The binder covered a largely hydrophobic surface on a carboxymuconolactone decarboxylase-like domain-containing protein from Actinomycetes. Helices supplied much of that surface, with aromatic and aliphatic side chains, and a neighboring loop added a tryptophan and a phenylalanine. All structures here were modeled, so every binding effect is a prediction rather than a measurement.

Target sequence: MTASEETVDAQRQKGLDMMSKVYGWEFADGPGAFFAHTADHLFGEVWTREELSVRDRRLLLLGALAGSGQVDVAEIQAGAALGNGELTPGQLEEVALFLCYYVGWPIGTKMNTVIGKAIRDHAKSQQ

Starting minibinder, 64 residues: SKEPNQMEFEVLLVYARAMKEAEREGDFEEFREVYRDMVEYFSGKGFSEEDIEEAFDLGMSLFR

Predicted starting complex, target first:
């Protein structure tokens, strides 16, 4: 193989493909050990396990983000769910409502706000 | 070095995307604010200064 050819090994490509599916974005390959652990292991091995779908894992992650108070990150997950056609706006509103009863009003209201923003942003992208 | 979980990686992407957008718009104040927030978050999760610098470089490289 010549030095001018550039390939990504199978494990890295598997991780990059899953990252693209999870976020709905295009990702460049990245250097370094930090990215290797993220792409090859988290996305390439954990997210790719078939016992739970990407949609099921996303719903679990939304619950974990709410339970830990990390609602700012939930907007990204809601946006990806909408962009990939995994969940409808009504289903995401149902997620926010359901979580209020388990994480309480302060966090639940914040979840509803960021989910609402993701829904409005998605609606604008459809114009 | 510490292995990231999904949430930590998502936070990196949020900050990096926001910093890239601020850079494209020439909004230096917003860039500095987001950078500060990123450092605070990762420091609070136990990442070393070196790990945070690597995370920053990675994050900025992922968005065109």
């Amino acid at each position: 193989m010549t030095a001018s050819e550039e390939t990504v090994d199978a494990q890295r490509q598997k991780g990059l493909d899953m990252m693209s599916k999870v976020y709905g974005w295009e990702f460049a390959d990245g250097p370094g050990a930090f990215f290797a652990h993220t792409a090859d292991h988290l996305f390439g091995e954990v997210w790719t396990r078939e016992e739970l779908s990407v949609r099921d894992r996303r719903l679990l992650l939304l619950g974990a983000l709410a339970g830990s108070g990390q609602v700012d990150v939930a907007e990204i997950q809601a946006g990806a769910a909408l962009g990939n056609g995994e969940l409808t706006p009504g289903q995401l509103e149902e997620v926010a409502l359901f979580l209020c009863y388990y994480v309480g009003w302060p966090i639940g209201t914040k979840m509803n706000t960021v989910i609402g923003k993701a829904i409005r942003d998605h609606a604008k992208s459809q114009q | 070095s510490k292995e990231p979980n999904q949430m930590e990686f998502e936070v990196l992407l949020v900050y990096a995307r926001a910093m890239k957008e601020a850079e494209r718009e020439g909004d230096f104040e917003e860039f500095r604010e987001v950078y500060r927030d990123m450092v605070e978050y990762f420091s609070g999760k136990g990442f070393s200064e070196e790990d945070i610098e690597e995370a920053f470089d990675l994050g900025m490289s992922l968005f065109r």

The binder's first helix made most of the contacts. Its Q6 hydrogen-bonded to target Y23 and touched L42, M7 met target L65 and Q70, and F9 lay against target M19 and T38. Farther along, E10 met target Y23 and V73, L13 met target Y23 and F27, and R17 rested on target W25. From the third helix, L58 contacted target F34 and F35, and L62 shared F35. The binder's loop residues P4 and F63 reached target F34 and W25, respectively.

Each step mutated the reference, meaning the best binder so far, beginning with this design.

The first step combined E10L, L12K, L13R and Y41F, and the variant was predicted to bind more weakly. It could not be placed reliably on the target, so its new contacts were unknown. Binder L12 and Y41 had made little or no contact, whereas L13 had lain against two aromatic rings. Putting a charge there may have been costly, though the mutations were not separated.

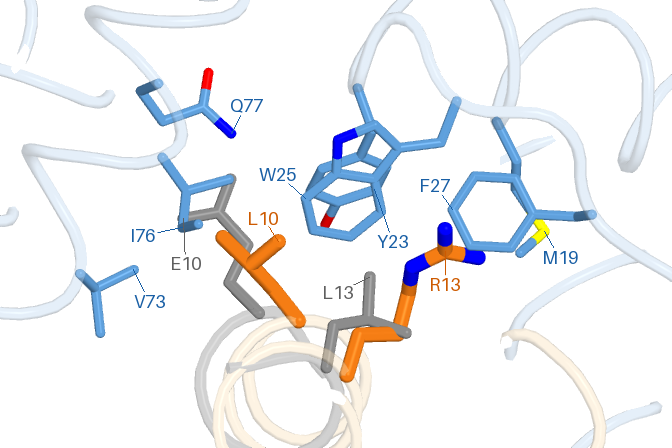
Binder E10L and L13R, overlaid on the earlier pose near target Y23, F27 and V73, with old side chains in gray, new ones in orange and target residues in blue. Throughout, dashed lines are the polar contacts of just the one model drawn; the description keeps to bonds found in a majority of the models.

Step 2 paired E3N with R17L, and the predicted effect was negative. No dependable binding mode emerged. Binder E3 had lacked a steady partner, while R17 had lain on target W25. Arginine can spread its flat, charged end over a tryptophan ring, an interaction that leucine cannot reproduce.

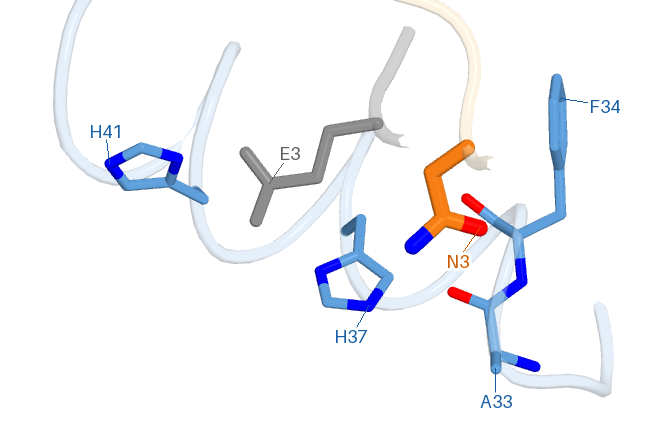
Binder E3N, overlaid on the earlier pose beside target A33, F34, H37 and H41.

With M7V and E10R, step 3 was predicted to bind more weakly, and its placement was uncertain. Valine may have been too short to replace methionine against target L65 and Q70. Arginine, meanwhile, would have needed room for a long, charged side chain beside target Y23 and V73.

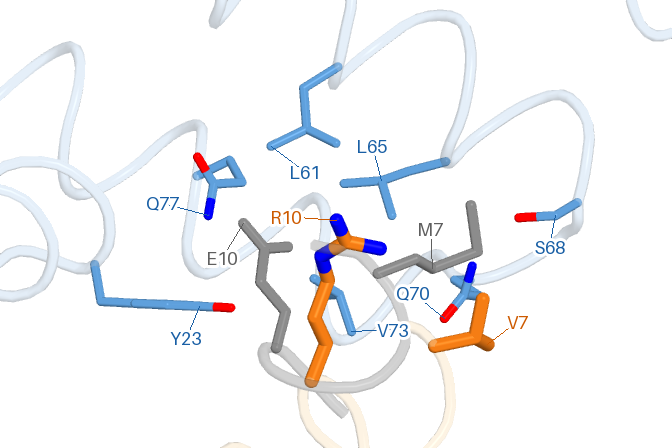
Binder E10R and M7V with target Y23, L65, Q70 and V73.

E3N and S61L, in step 4, left predicted binding about the same. Binder N3 picked up target F34, and L61 settled against target P31, which serine had only grazed. The added contacts brought no clear benefit, and neither mutation was kept. Since E3N was tolerated here, R17L became the likelier cause of the loss in step 2.

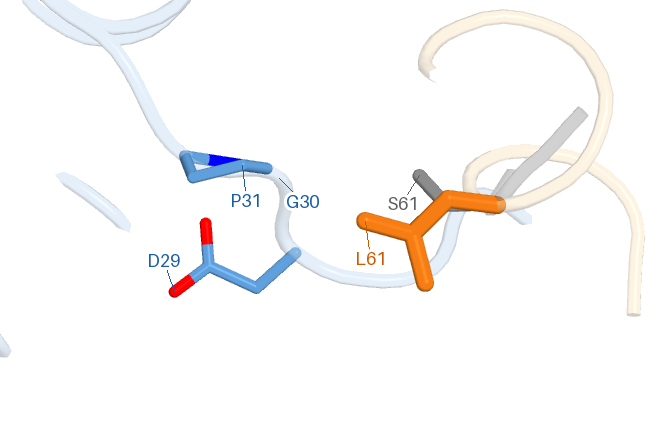
Binder S61L beside target D29, G30 and P31.

Step 5 introduced F9Q, S61A, F63V and R64N, with a negative predicted effect. The modeling did not settle on a convincing complex. The binder had given up two aromatic rings, F9 against target M19 and T38, and F63 against target W25. Those losses seemed more important than the changes at S61 and R64, which had only skimmed the target's loop.

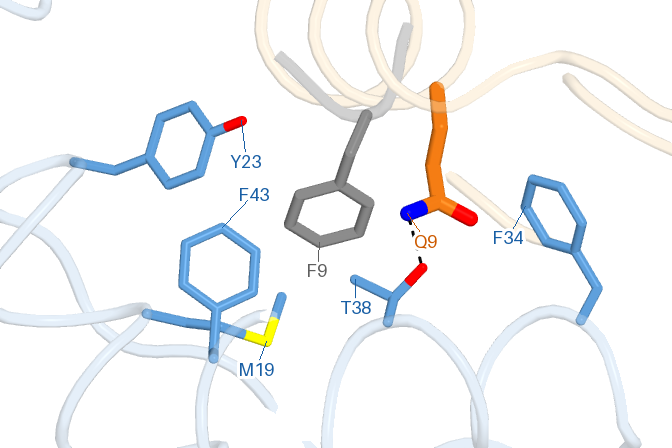
Binder F9Q among target M19, Y23, F34, T38 and F43.

The Q6F and R17D variant of step 6 was expected to bind more weakly. Its position on the target was unresolved, but the old contacts suggested two costs. Phenylalanine could not make glutamine's side-chain hydrogen bond to target Y23, and a short, negative aspartate was a poor substitute for arginine on target W25.

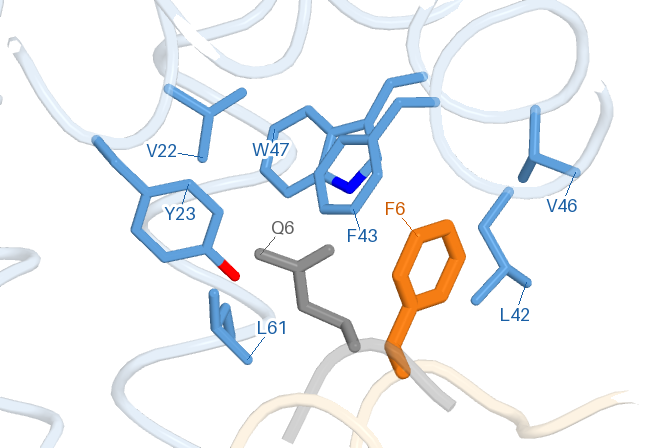
Binder Q6F with target Y23, L42, F43 and W47.

For Q6R, F9E, L12Y and L62K in step 7, the predicted effect was also negative, with no trustworthy arrangement to inspect. Binder positions 6, 9 and 62 had touched target L42, M19 and F35, respectively, and all now carried charges. Burying a charge against nonpolar groups strips away its water without compensation, a plausible source of the loss.

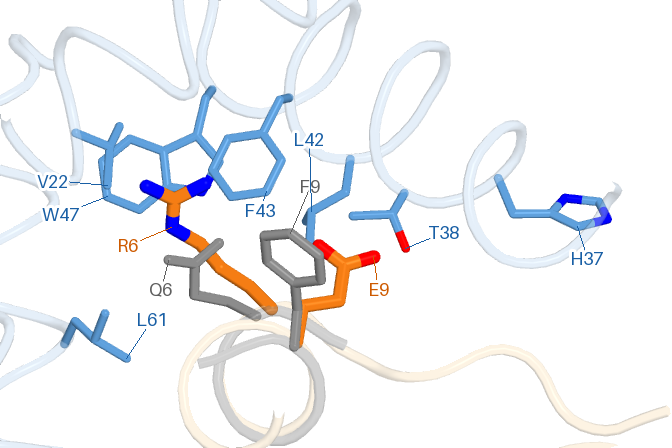
Binder F9E and Q6R, overlaid on the earlier pose near target T38, L42 and F43.

Step 8 made four tyrosine mutations, P4Y, E10Y, L13Y and F47Y, and predicted binding weakened. The variant could not be positioned with confidence. Binder P4, E10 and L13 had all faced aromatic target residues, but adding rings only helps where they fit, and these may have crowded the interface.

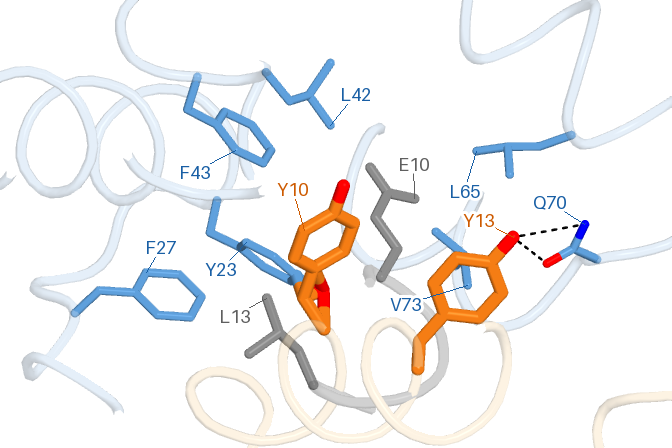
Binder E10Y and L13Y with target Y23, F27, L65 and V73.

Step 9 brought E10G and R64K, and the design was predicted to bind much more tightly. Glutamate had pressed against target Y23 and V73, while glycine only brushed them. Binder K64 lost the faint contact that arginine had made with target A28. Glycine usually destabilizes a helix, but removing bulk and charge here probably let the first helix sit more comfortably on the target. Both mutations were carried into the new reference, in which binder Q6 hydrogen-bonded to target T38 and binder L62 made a backbone hydrogen bond with target A28.

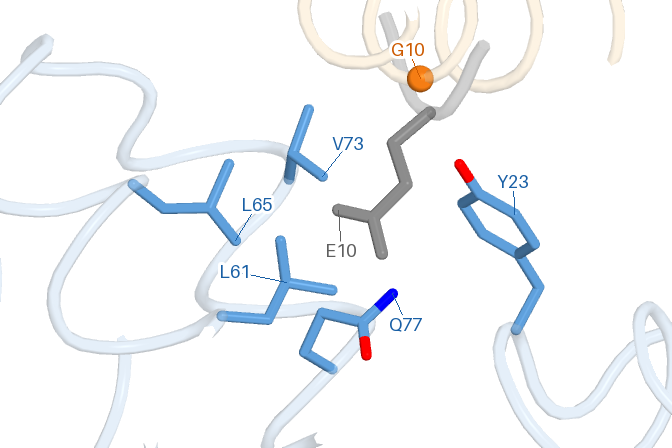
Binder E10G beside target Y23, L65, V73 and Q77.

Q6R, G10Y, E53R and K64R followed in step 10, with a strongly negative predicted effect and no reliable placement. Binder positions 53 and 64 had lacked steady target contacts, so suspicion fell on the first helix. Tyrosine refilled the space that glycine had opened, and arginine put a charge at the position facing target L42.

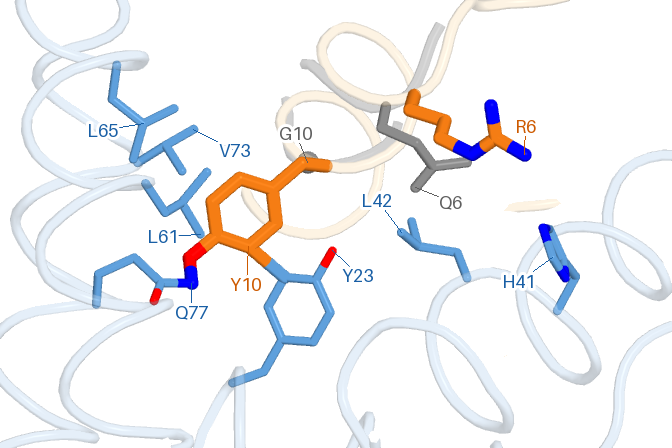
Binder G10Y and Q6R with target Y23, L42, L65 and V73.

In step 11, M7L, R17K, Y41F and L58Y gave a design predicted to bind far more weakly. Binder L7 kept target L65 but lost A64, and Y58 kept target F35 but traded F34 for P31. Binder K17 stayed on target W25, and F41 met target Q70. Although binder V11, L13 and V14 gained contacts, the unmutated F9 lost target M19 and F35. Mostly conservative substitutions had apparently disturbed a central anchor, and the gains elsewhere did not compensate.

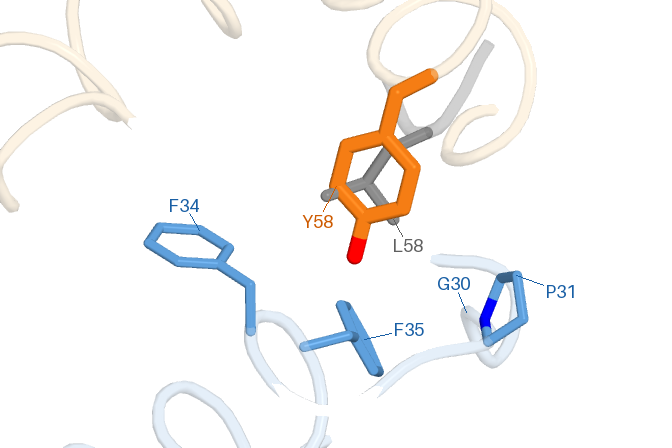
Binder L58Y near target G30, P31, F34 and F35.

The predicted effect of M7R and L62G, step 12, was strongly negative. The bound arrangement was uncertain, but both mutations removed hydrophobic side chains from the interface. Arginine brought a charge to where methionine had met target A64 and L65. Glycine could in principle keep the backbone hydrogen bond to target A28, but had no side chain to cover target F35.

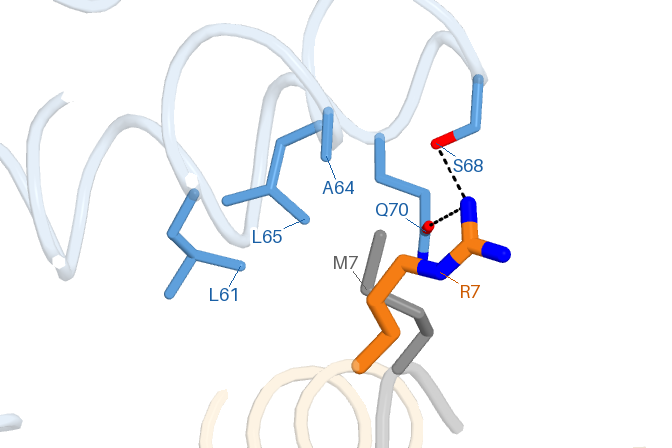
Binder M7R with target A64, L65, S68 and Q70.

Step 13 tested Q6T with L62F, and the result was predicted to bind more weakly. Binder F62 retained target F35 and the A28 backbone bond while also reaching target M19 and F27, and binder V11 gained target Q70. However, T6 lost the hydrogen bond to target T38 and scarcely reached L42. Binder P4, M7 and F9 also lost target F34, A64 and F35, respectively. The larger ring's gains may have been outweighed by poorer seating of the first helix, which either mutation could have caused.

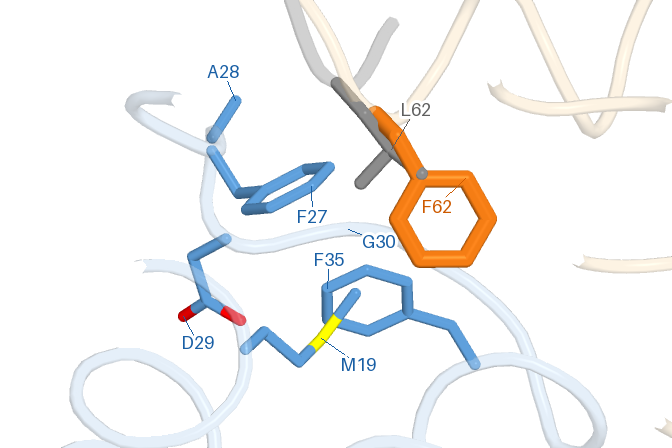
Binder L62F among target M19, F27, A28 and F35.

Step 14 combined Q6P and M7I, and the predicted effect was positive. Binder P6 gave up the hydrogen bond to target T38 but stayed against L42, while I7 held target L65. Elsewhere, binder F9 gained target F43 and V11 gained target Q70. Proline disrupts the middle of a helix but is often comfortable in its first turn, where it could offer a compact nonpolar surface. The pair became part of the reference, with their individual contributions unresolved.

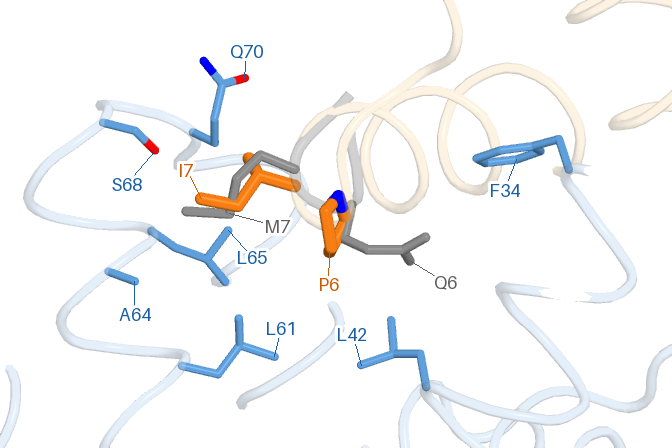
Binder M7I and Q6P with target L42, A64, L65 and Q70.

After P4M, G10E, R17K and M19L in step 15, the binder was predicted to bind more weakly. Its M4 and K17 kept their positions' partners, and its L19 had no steady contact. The restored E10 touched target Y23, V73 and Q77 and even hydrogen-bonded to Q77, yet binder E3 lost target F34 and V11 lost target Q70. This fit the idea that position 10 worked better without a side chain, even one able to form a hydrogen bond.

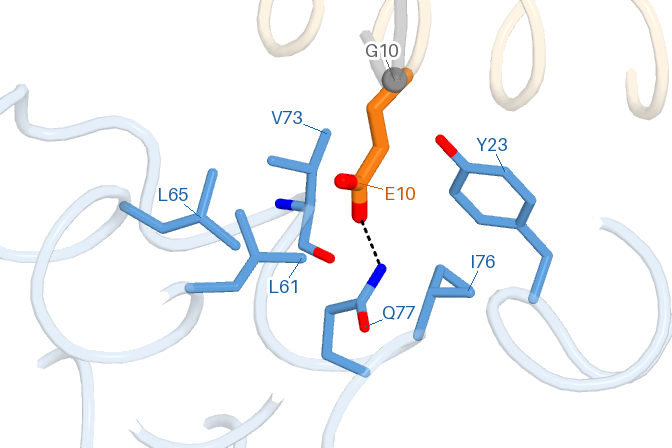
Binder G10E beside target Y23, V73, I76 and Q77.

E3F, F9W, V11F and R17Y made up step 16, whose predicted effect was strongly negative. No well-defined complex was obtained. Binder F9 had been surrounded by target M19, F34, F35, T38 and F43, a pocket that may have been too snug for tryptophan. Replacing binder V11 with a ring could likewise have crowded target Q70 and V73.

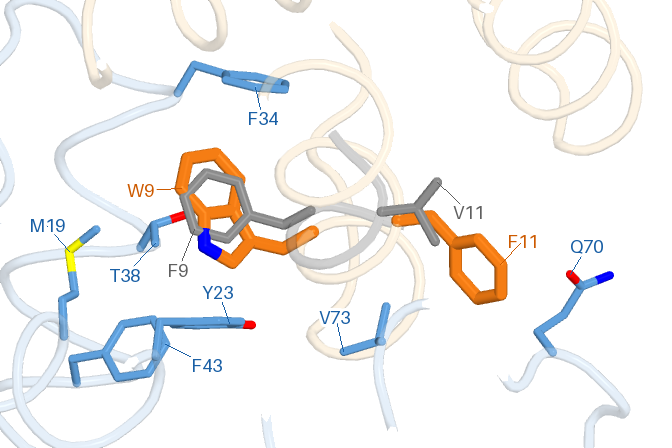
Binder F9W and V11F with target M19, F34, T38, F43, Q70 and V73.

Step 17 introduced Y15K, R24N, R36D and F56Y, and this variant was predicted to bind more tightly. Binder K15 came into light contact with target D72, suggesting some attraction between opposite charges. The other three positions had no consistent target contact before or after, so the contacts did not fully explain the gain. All four mutations entered the reference.

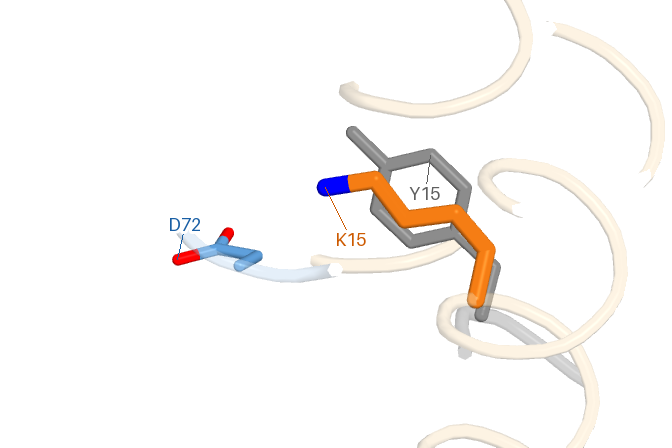
Binder Y15K and target D72.

With P4I, L13M, L58Y and L62V, step 18 was predicted to bind much more weakly, and the binder shifted on the target. Its I4 kept target F34, M13 added target W25, and V14 and R17 gained target D72 and I76, respectively. But binder Y58 and E3 lost target F34, and F63 lost target F27. Binder V62 moved onto F27, giving up target F35 and the A28 backbone bond. A loosened hold by the third helix was a plausible explanation.

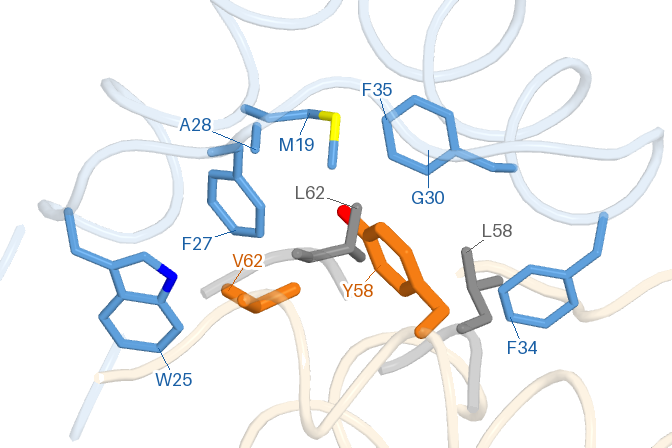
Binder L58Y and L62V near target F27, A28, F34 and F35.

The best design overall was the one from step 17, predicted to bind much more tightly than the start and modeled with a confident interface. It carried Q6P, M7I, E10G, Y15K, R24N, R36D, F56Y and R64K.

Final sequence: SKEPNPIEFGVLLVKARAMKEAENEGDFEEFREVYDDMVEYFSGKGFSEEDIEEAYDLGMSLFK

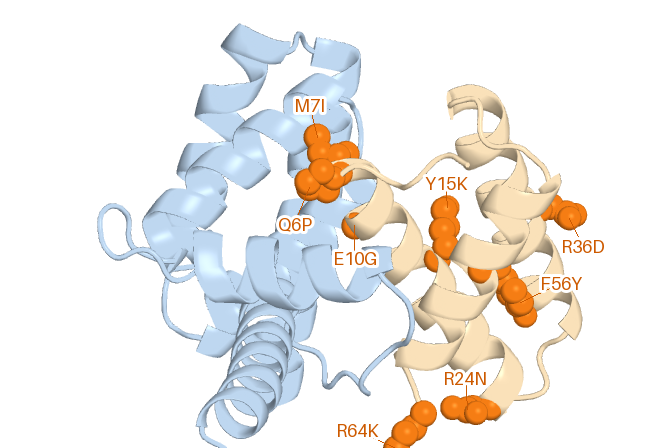
The final complex, with the target in pale blue, the binder in pale orange and side chains that differ from the start as orange spheres.

For this target, the predictions favored a closely seated, mostly nonpolar first helix. Binder F9 occupied the pocket formed by target M19, F34, F35, T38 and F43, while glycine at position 10 left room for target Y23 and V73. Proline and isoleucine at positions 6 and 7 together suited target L42, A64 and L65. Valines at 11 and 14 covered target V73, leucine at 13 met target Y23 and F27, and arginine at 17 lay on target W25. A lysine near target D72 may have helped at the edge.

On the third helix, the predictions favored leucines at 58 and 62 over target F34 and F35, with the backbone bond to target A28 intact. Binder E3 and P4 flanked target F34, and the aromatic F63 covered target W25 and F27. The mutation sets that fared poorly tended to put charges on hydrophobic patches, enlarge residues that already fit, or trim the anchors. Because mutations always came in groups, these preferences remained inferences, but preserving the fit of the main hydrophobic contacts appeared to matter more than adding new ones.